The target is an FHA domain-containing protein from Actinomycetes, and the sequence used here may represent a single domain of it. The site of interest combines β-strands with neighbouring loops and presents a mixture of aromatic, polar and charged side chains.

The target sequence is: MGDVTPEFAGSEIFRSDRYFKVWQYTVGHRRLILRSSRDRPPDTRIEIYFANVDLMLLRPSYDGLVIRRADDEECRQVGLDHGVEVEPGSLFLLGGGLRSFVVSAPPQWQEDEGEMNDPSWFGPLPGTR

The starting binder is a nanobody of 122 residues: EVQLVESGGGVVQPGGSLRLSCAASGFTLSRYTMYWYRQAAGIERELIASIMSSGSTFYVDSVKGRFTISRDNSENTMYLQMNSLRAEDTGLYYCASPVREEDLDYGFKEYWGQGTLVTVSS

In silico complex, binder last:
């Protein structure tokens, strides 16, 4: 932090010991879904949704997932490293550090009873595509 | 119609406690991830706690150990128990959730309450 004015400090916003995979990216509204599928009862399906994705650096899967909203300096660094503008509050780190991340609207998450072949909770309802 | 209404805010001295309520109507609260946010003057809203349909909870570091999120499914209401309150906890507290709606392109809409004010002052 180089300025004397208050700056956005990073904060952890999600933590799970579950195994997550990059499940889906959809060009419409640039949506990304990470999913932890049901393996066995009583497991549930957990999905994490990012909208308006402007940049992403992803591993195919995460064994345990911590999402942290990055501070202003991290946003600036990613912007410089990748030649893009990264607005404060729009960078989400996936595992602590700049090695995996999404630049997007703030993520949302849901837990449901969806099976492996069921549509995403965050996708369109049947008949609305 | 989906509606979220917060209550329980007020004025309290440092070290005091408050319990906030978020009454939901138009959907079954326990089927959705529910969130508490707060907004201090001049600062963007920040997520502070969430509870998933399984009952799993998450807290940001600044409130961990002092705040407890819970729900009462028979009352369709979520709560935030705030203990050991500090001056920096002053702000508007909102509950929120994305809720599935069949007639939307994305199949869900984000709903927010109107907020309840918490003031921690000596």
């Amino acid at each position: 932090m180089g300025d004397v004015t208050p700056e956005f400090a990073g904060s952890e916003i999600f933590r799970s010991d579950r195994y997550f995979k990059v499940w889906q990216y959809t060009v419409g509204h640039r949506r990304l879904i990470l999913r932890s599928s049901r393996d066995r009862p009583p497991d549930t399906r957990i999905e994490i949704y990012f909208a308006n994705v402007d940049l992403m650096l992803l591993r195919p899967s995460y064994d345990g997932l911590v999402i942290r909203r990055a501070d202003d300096e991290e946003c600036r660094q990613v912007g410089l490293d990748h030649g893009v503008e990264v607005e404060p509050g729009s960078l989400f780190l996936l595992g602590g550090g700049l090695r995996s991340f999404v630049v997007s609207a703030p993520p949302q998450w849901q837990e449901d009873e969806g099976e492996m072949n069921d549509p995403s909770w965050f996708g369109p309802l049947p008949g609305t595509r | 119609e989906v509606q979220l209404v917060e209550s329980g805010g007020g004025v309290v001295q440092p070290g005091g406690s408050l319990r906030l309520s978020c009454a939901a109507s138009g959907f079954t609260l326990s089927r959705y991830t529910m969130y508490w946010y707060r907004q201090a003057a001049g600062i963007e809203r920040e997520l502070i706690a969430s509870i998933m349909s399984s009952g799993s909870t998450f807290y940001v570091d600044s409130v961990k150990g002092r705040f407890t999120i819970s729900r009462d499914n028979s009352e369709n209401t979520m709560y935030l128990q705030m203990n050991s309150l500090r001056a920096e906890d002053t702000g508007l507290y909102y509950c929120a959730s994305p809720v599935r709606e069949e007639d939307l392109d994305y199949g869900f809409k984000e709903y927010w309450g109107q907020g309840t004010l918490v003031t921690v002052s000596s």

Residues are numbered sequentially along each chain, not by an antibody convention. On the target, the strands of the site contribute S11 to R15, R31, I46, Y49 and Q108 to D112, while the loops contribute H29, T44, E113 and S120 to L125. All structures and binding outcomes described here come from computed models of the complex, not from measurement. Each candidate is made from the running best and compared with it. At first this is the starting design, which cannot be placed on the target with confidence.

The F108P variant's predicted grip on the target is looser than before. The substitution replaces an aromatic ring in CDR3 with proline, which restricts the backbone and lacks an amide hydrogen. Either change could matter, but neither version of the binder has a reliable pose from which to identify a lost contact.

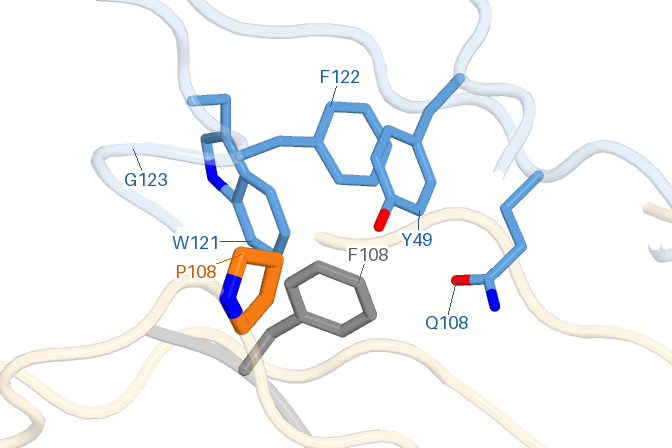
F108P is shown with target Y49, W121 and F122, with the old side chain in gray, the new one in orange and target residues in blue. Only one of the repeated predictions is pictured each time, with dashes for its possible hydrogen bonds; the text follows the consensus of the predictions, so the two can differ.

With P98L present, the binder's hold on the target is expected to loosen. Leucine frees the backbone near the base of CDR3 and offers a larger hydrophobic surface. The binder's placement is uncertain with either residue, so contacts do not explain the loss.

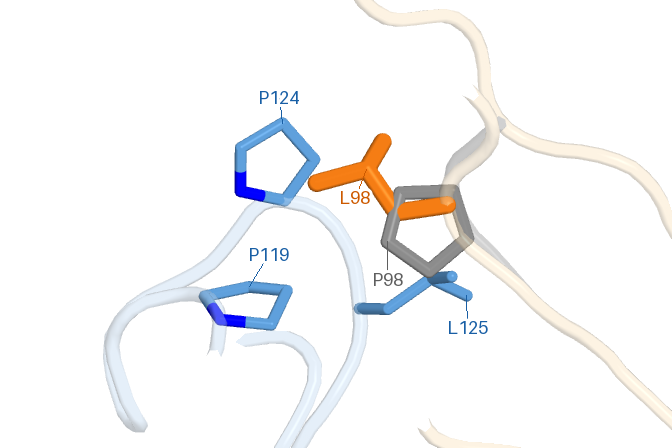
P98L is shown with target P119, P124 and L125, with the old binder laid onto the new pose.

If F58L is introduced, the computed verdict for binding is impairment. This CDR2 position stays hydrophobic but trades a flat ring for a smaller, branched side chain. No dependable interface emerges, and the starting design remains the running best.

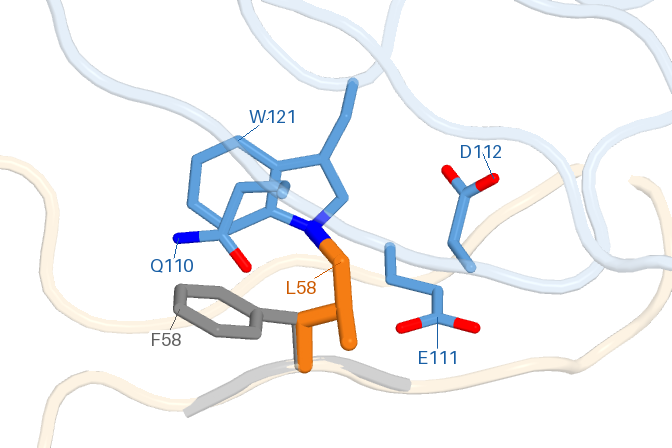
F58L is shown with target Q110, E111, D112 and W121.

The R100T variant of the binder loses predicted affinity. Threonine removes a positive charge from CDR3 and has much less reach than arginine. Since the docking is unresolved before and after, neither property can be tied to a target partner.

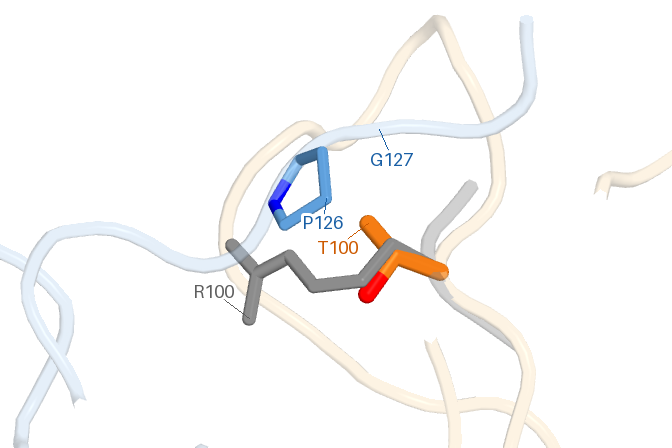
R100T is shown with target P126 and G127.

After R100H, the binder shows a loss in modelled affinity relative to the running best. Histidine places a mostly neutral ring at the same CDR3 position, again without a trustworthy pose. Its agreement with threonine hints that the length or charge of arginine is useful, although no contacts confirm this.

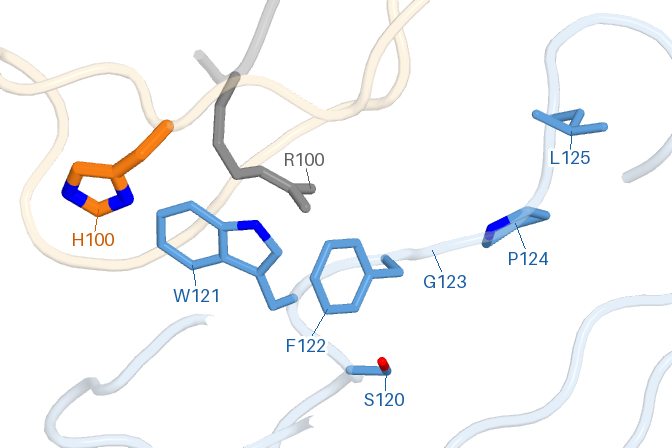
R100H is shown with the target loop from S120 to L125.

Incorporating Y32R is predicted to reduce affinity. An aromatic residue in CDR1 becomes a flexible cation. The target has acidic residues that could in principle pair with it, but the binder still finds no definite orientation, and the tyrosine is retained.

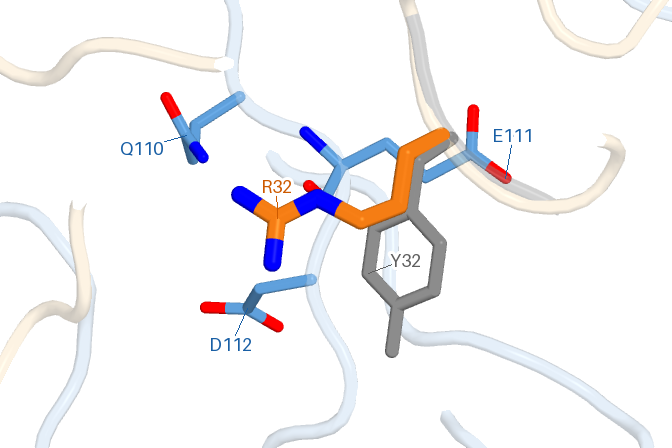
Y32R is shown with target Q110, E111 and D112.

The T33Y+S53Y+F58Q variant has a looser modelled grip than the running best. Large rings replace small hydroxyl-bearing residues in CDR1 and CDR2, while binder position 58 becomes polar. The complex remains poorly defined, and the effects of the individual substitutions cannot be separated.

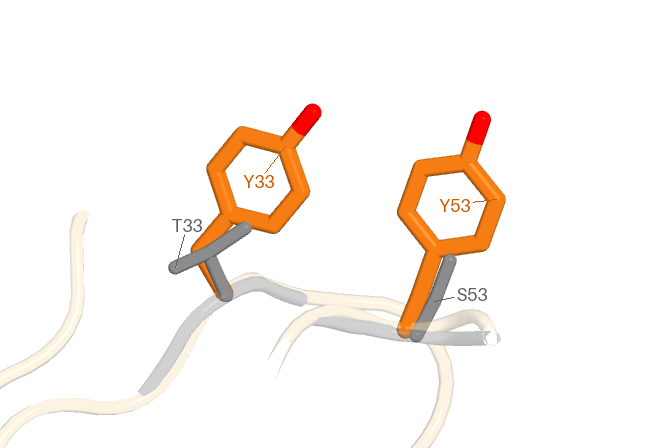
T33Y and S53Y are shown, with no target residue close enough to be drawn.

When M52Y is present, the binder's computed hold on the target loosens. Tyrosine replaces a pliable CDR2 side chain with a rigid one that demands a more exact fit. That is only a possible explanation, because neither model places the binder securely.

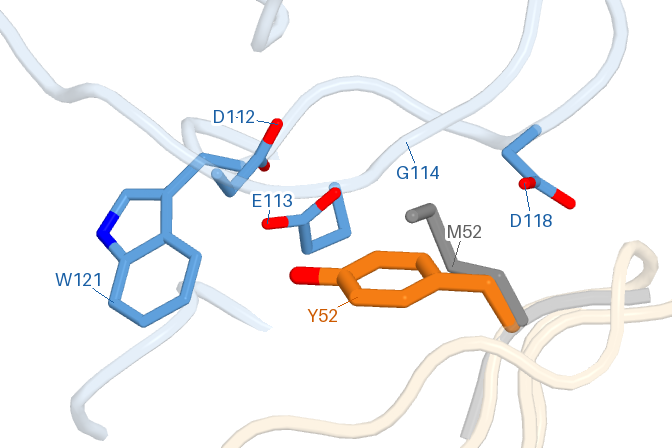
M52Y is shown with target D112, E113, D118 and W121.

If Y32K+Y106L+G107A is introduced, binding is predicted to be impaired. This candidate removes aromatic rings from CDR1 and CDR3, adds a positive charge and gives up the backbone freedom of a glycine. It yields no credible contacts to interpret, and the starting design is kept.

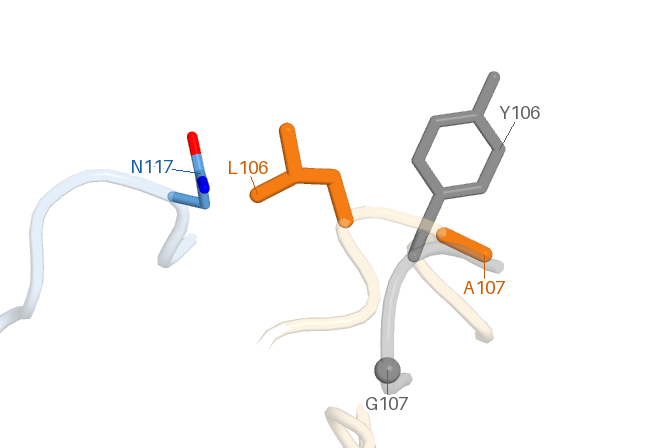
Y106L and G107A are shown with target N117.

The Y35F+S53M+F58N variant of the binder gains a great deal of predicted affinity and becomes the running best. Where there was no reliable placement, there is now a defined interface along the target's strands. In CDR1, F35 rests against target Q108 and W109. In CDR2, M53 lies along target E111 and D112 and forms a hydrogen bond from its own backbone to E111. Also in CDR2, N58 contacts target F14 and hydrogen bonds to the backbone of target R15.

Each substitution has a plausible chemical rationale. Removing the hydroxyl at binder position 35 may let the ring approach the tryptophan without burying an unpaired polar group. Methionine can cover the aliphatic parts of acidic side chains better than serine, although its backbone hydrogen bond does not require methionine. Asparagine offers a short amide suited to pairing with an exposed strand backbone, which phenylalanine and leucine cannot do. The earlier glutamine at position 58 also had an amide, but it was longer and came with different partners. No candidate isolates any of the three substitutions, so the credit belongs to the set, which is carried forward whole.

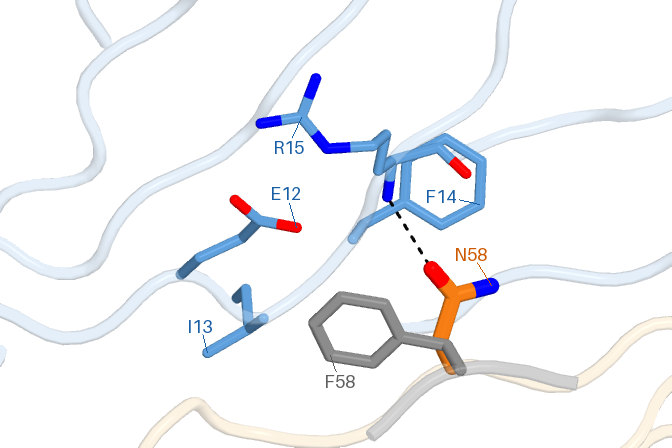
F58N is shown with target E12, I13, F14 and R15.

After F108Q, the binder shows a large loss in predicted affinity relative to the running best. The phenylalanine in CDR3 sits against an aromatic cluster formed by target Y49, W121 and F122. Glutamine still reaches W121 and F122 but no longer meets Y49. The pose also shifts, and binder Y106 loses both its hydrogen bond and its packing with target H29. A polar amide is probably a poor replacement for a ring in this cluster, and the disturbance at Y106 suggests that binder F108 helps to position the rest of the loop.

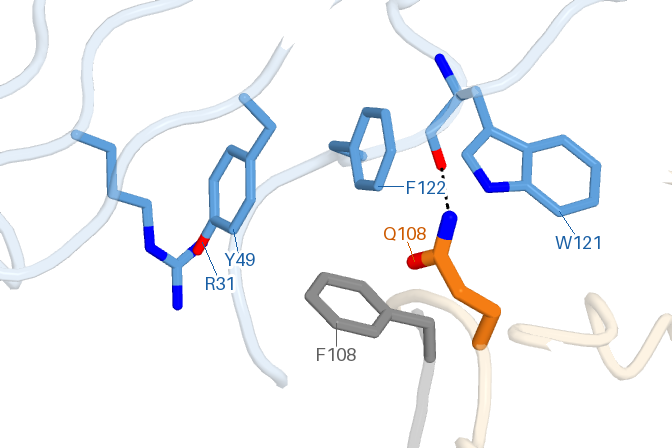
F108Q is shown with target R31, Y49, W121 and F122.

Incorporating P98W+R100F+G107Q sharply reduces computed affinity. In the running best, binder P98 and R100 both lie against target W121, and R100 also hydrogen bonds to its backbone. Binder G107 only grazes target G123, P124 and L125. With these CDR3 substitutions, the complex can no longer be modelled with confidence. Phenylalanine cannot supply the arginine's hydrogen bond, and the added bulk at positions 98 and 107 may crowd the target loop, but the share of each is unknown.

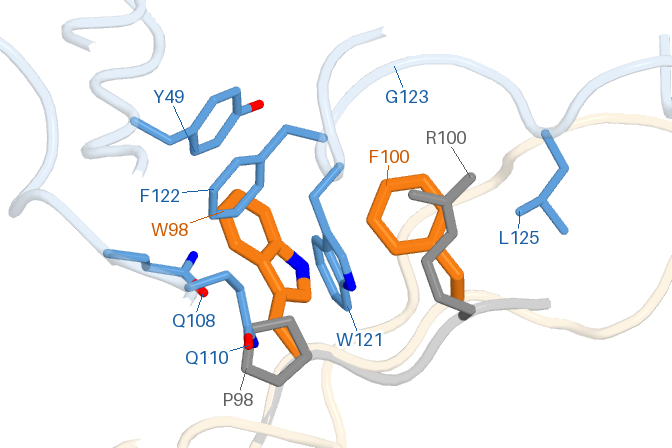
P98W and R100F are shown with target Q108, W121 and F122, with the variant laid onto the earlier design's pose.

The P98L variant's predicted grip on the target is tighter than before, and the substitution joins Y35F+S53M+F58N in the running best. Proline at this CDR3 position touches only target W121, whereas leucine reaches target Q108 and F122 as well. Elsewhere, binder R31 in CDR1 gains a salt bridge with target E113. Leucine appears to fill space beside the aromatic cluster that proline leaves open.

The same substitution was unfavorable in the starting design, so leucine is not intrinsically the better residue. A reasonable inference is that its extra surface becomes useful only once the CDR1 and CDR2 substitutions have established a pose that points it toward suitable partners.

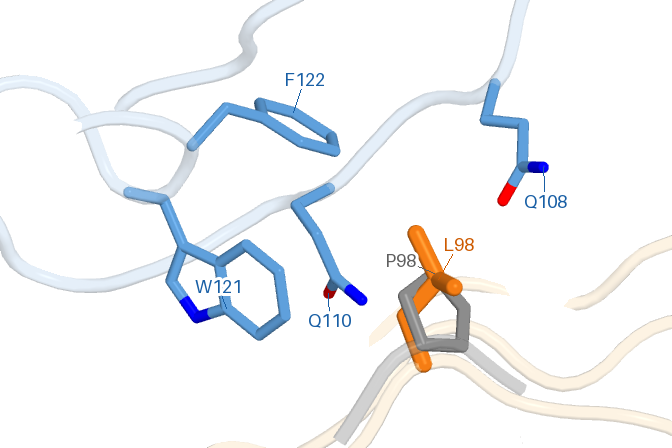
P98L is shown with target Q108, Q110, W121 and F122.

With F108P present in this background, the binder's hold is expected to loosen greatly. Binder F108 lies against target W121 and F122, while the proline makes no consistent contact. The losses extend across the interface: binder R100 gives up its hydrogen bond to the backbone of target W121, binder Y106 leaves target R31, and the backbone of framework residue D61 no longer bonds to target S11. As with glutamine, replacing the ring seems to unsettle the seating of the binder, perhaps compounded here by proline's constraint on CDR3.

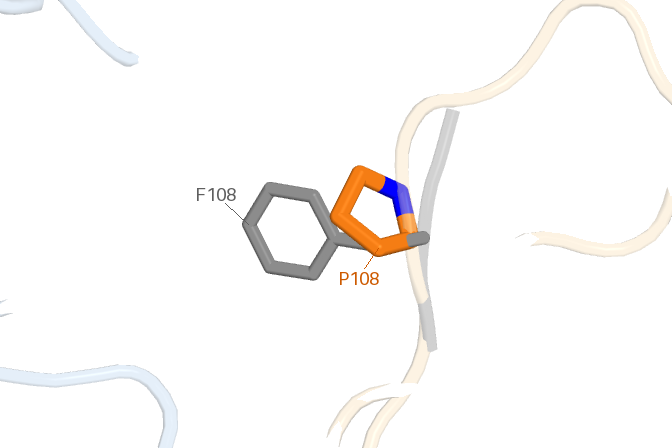
F108P is shown, with no target residue near enough to be drawn.

If S54H+R100W+D105N is introduced, the modelled verdict for binding is severe impairment. In CDR2, S54 hydrogen bonds to target E111 through both its backbone and its hydroxyl. In CDR3, R100 engages target W121, while D105 only brushes target P124 and L125. The variant has no well-defined pose. Histidine may be too large to reproduce the close geometry of serine, and tryptophan lacks the flexible reach of arginine. These seem likelier causes than the change at the peripheral D105, though the candidate does not distinguish among them.

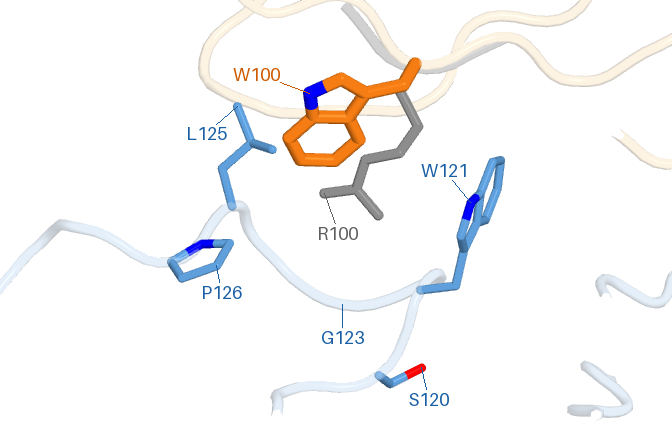
R100W is shown with target S120, W121, G123 and L125.

After R100K+Y106G+F108P, the binder shows a loss in computed affinity, and the running best is unchanged. Within CDR3, lysine preserves the arginine's packing against target W121 and the hydrogen bond to its backbone. Proline this time stays in touch with target W121 and F122. Glycine, however, makes no lasting contact, whereas binder Y106 hydrogen bonds to target H29 and lies against target H29 and R31. The missing tyrosine is the most visible loss, but it cannot be assigned the whole effect. The penalty is milder than for F108P alone, possibly because a flexible glycine helps the loop accommodate the proline.

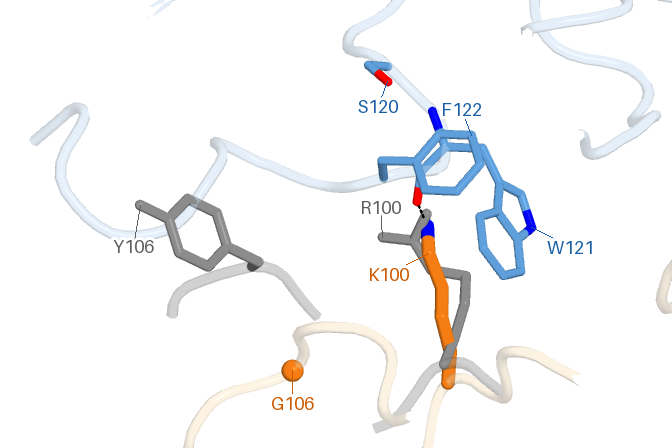
Y106G and R100K are shown with target S120, W121 and F122.

The best design overall is Y35F+S53M+F58N+P98L, which has a confidently modelled interface and is predicted to bind far better than the starting nanobody.

Its sequence is: EVQLVESGGGVVQPGGSLRLSCAASGFTLSRYTMFWYRQAAGIERELIASIMMSGSTNYVDSVKGRFTISRDNSENTMYLQMNSLRAEDTGLYYCASLVREEDLDYGFKEYWGQGTLVTVSS

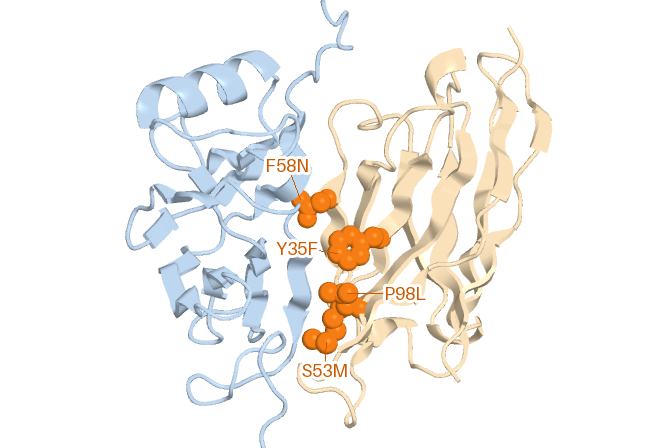
The whole final complex is shown with the target in pale blue, the binder in pale orange and the side chains that differ from the start as orange spheres.

The predictions favor a binder that engages the target's strands and its W121 loop together. On the strands, target W109 is surrounded by binder T33, F35, L47, S50 and M52, which combine hydrophobic surface with small hydrogen-bonding side chains. Target E111 and D112 are met by a flexible, nonpolar methionine at binder position 53, with a serine at 54 bonding to E111. A short amide at binder position 58 suits the backbone of target R15. Salt bridges from binder R31 to target E113 and from binder K64 to target E12 supplement these contacts, although binder D61 also brings a like charge close to E12.

Around target W121 and F122, the models favor a medium-sized aliphatic residue at binder position 98 once the strand contacts are in place, a long, cationic hydrogen-bond donor at 100, and an aromatic ring at 108. A tyrosine at binder position 106 extends the interface to target H29 and R31. The predictions argue against proline or glutamine at binder position 108 and, less directly because these were tested only in combinations, against bulky rings at 54, 98 or 100 and removal of the side chain at 106.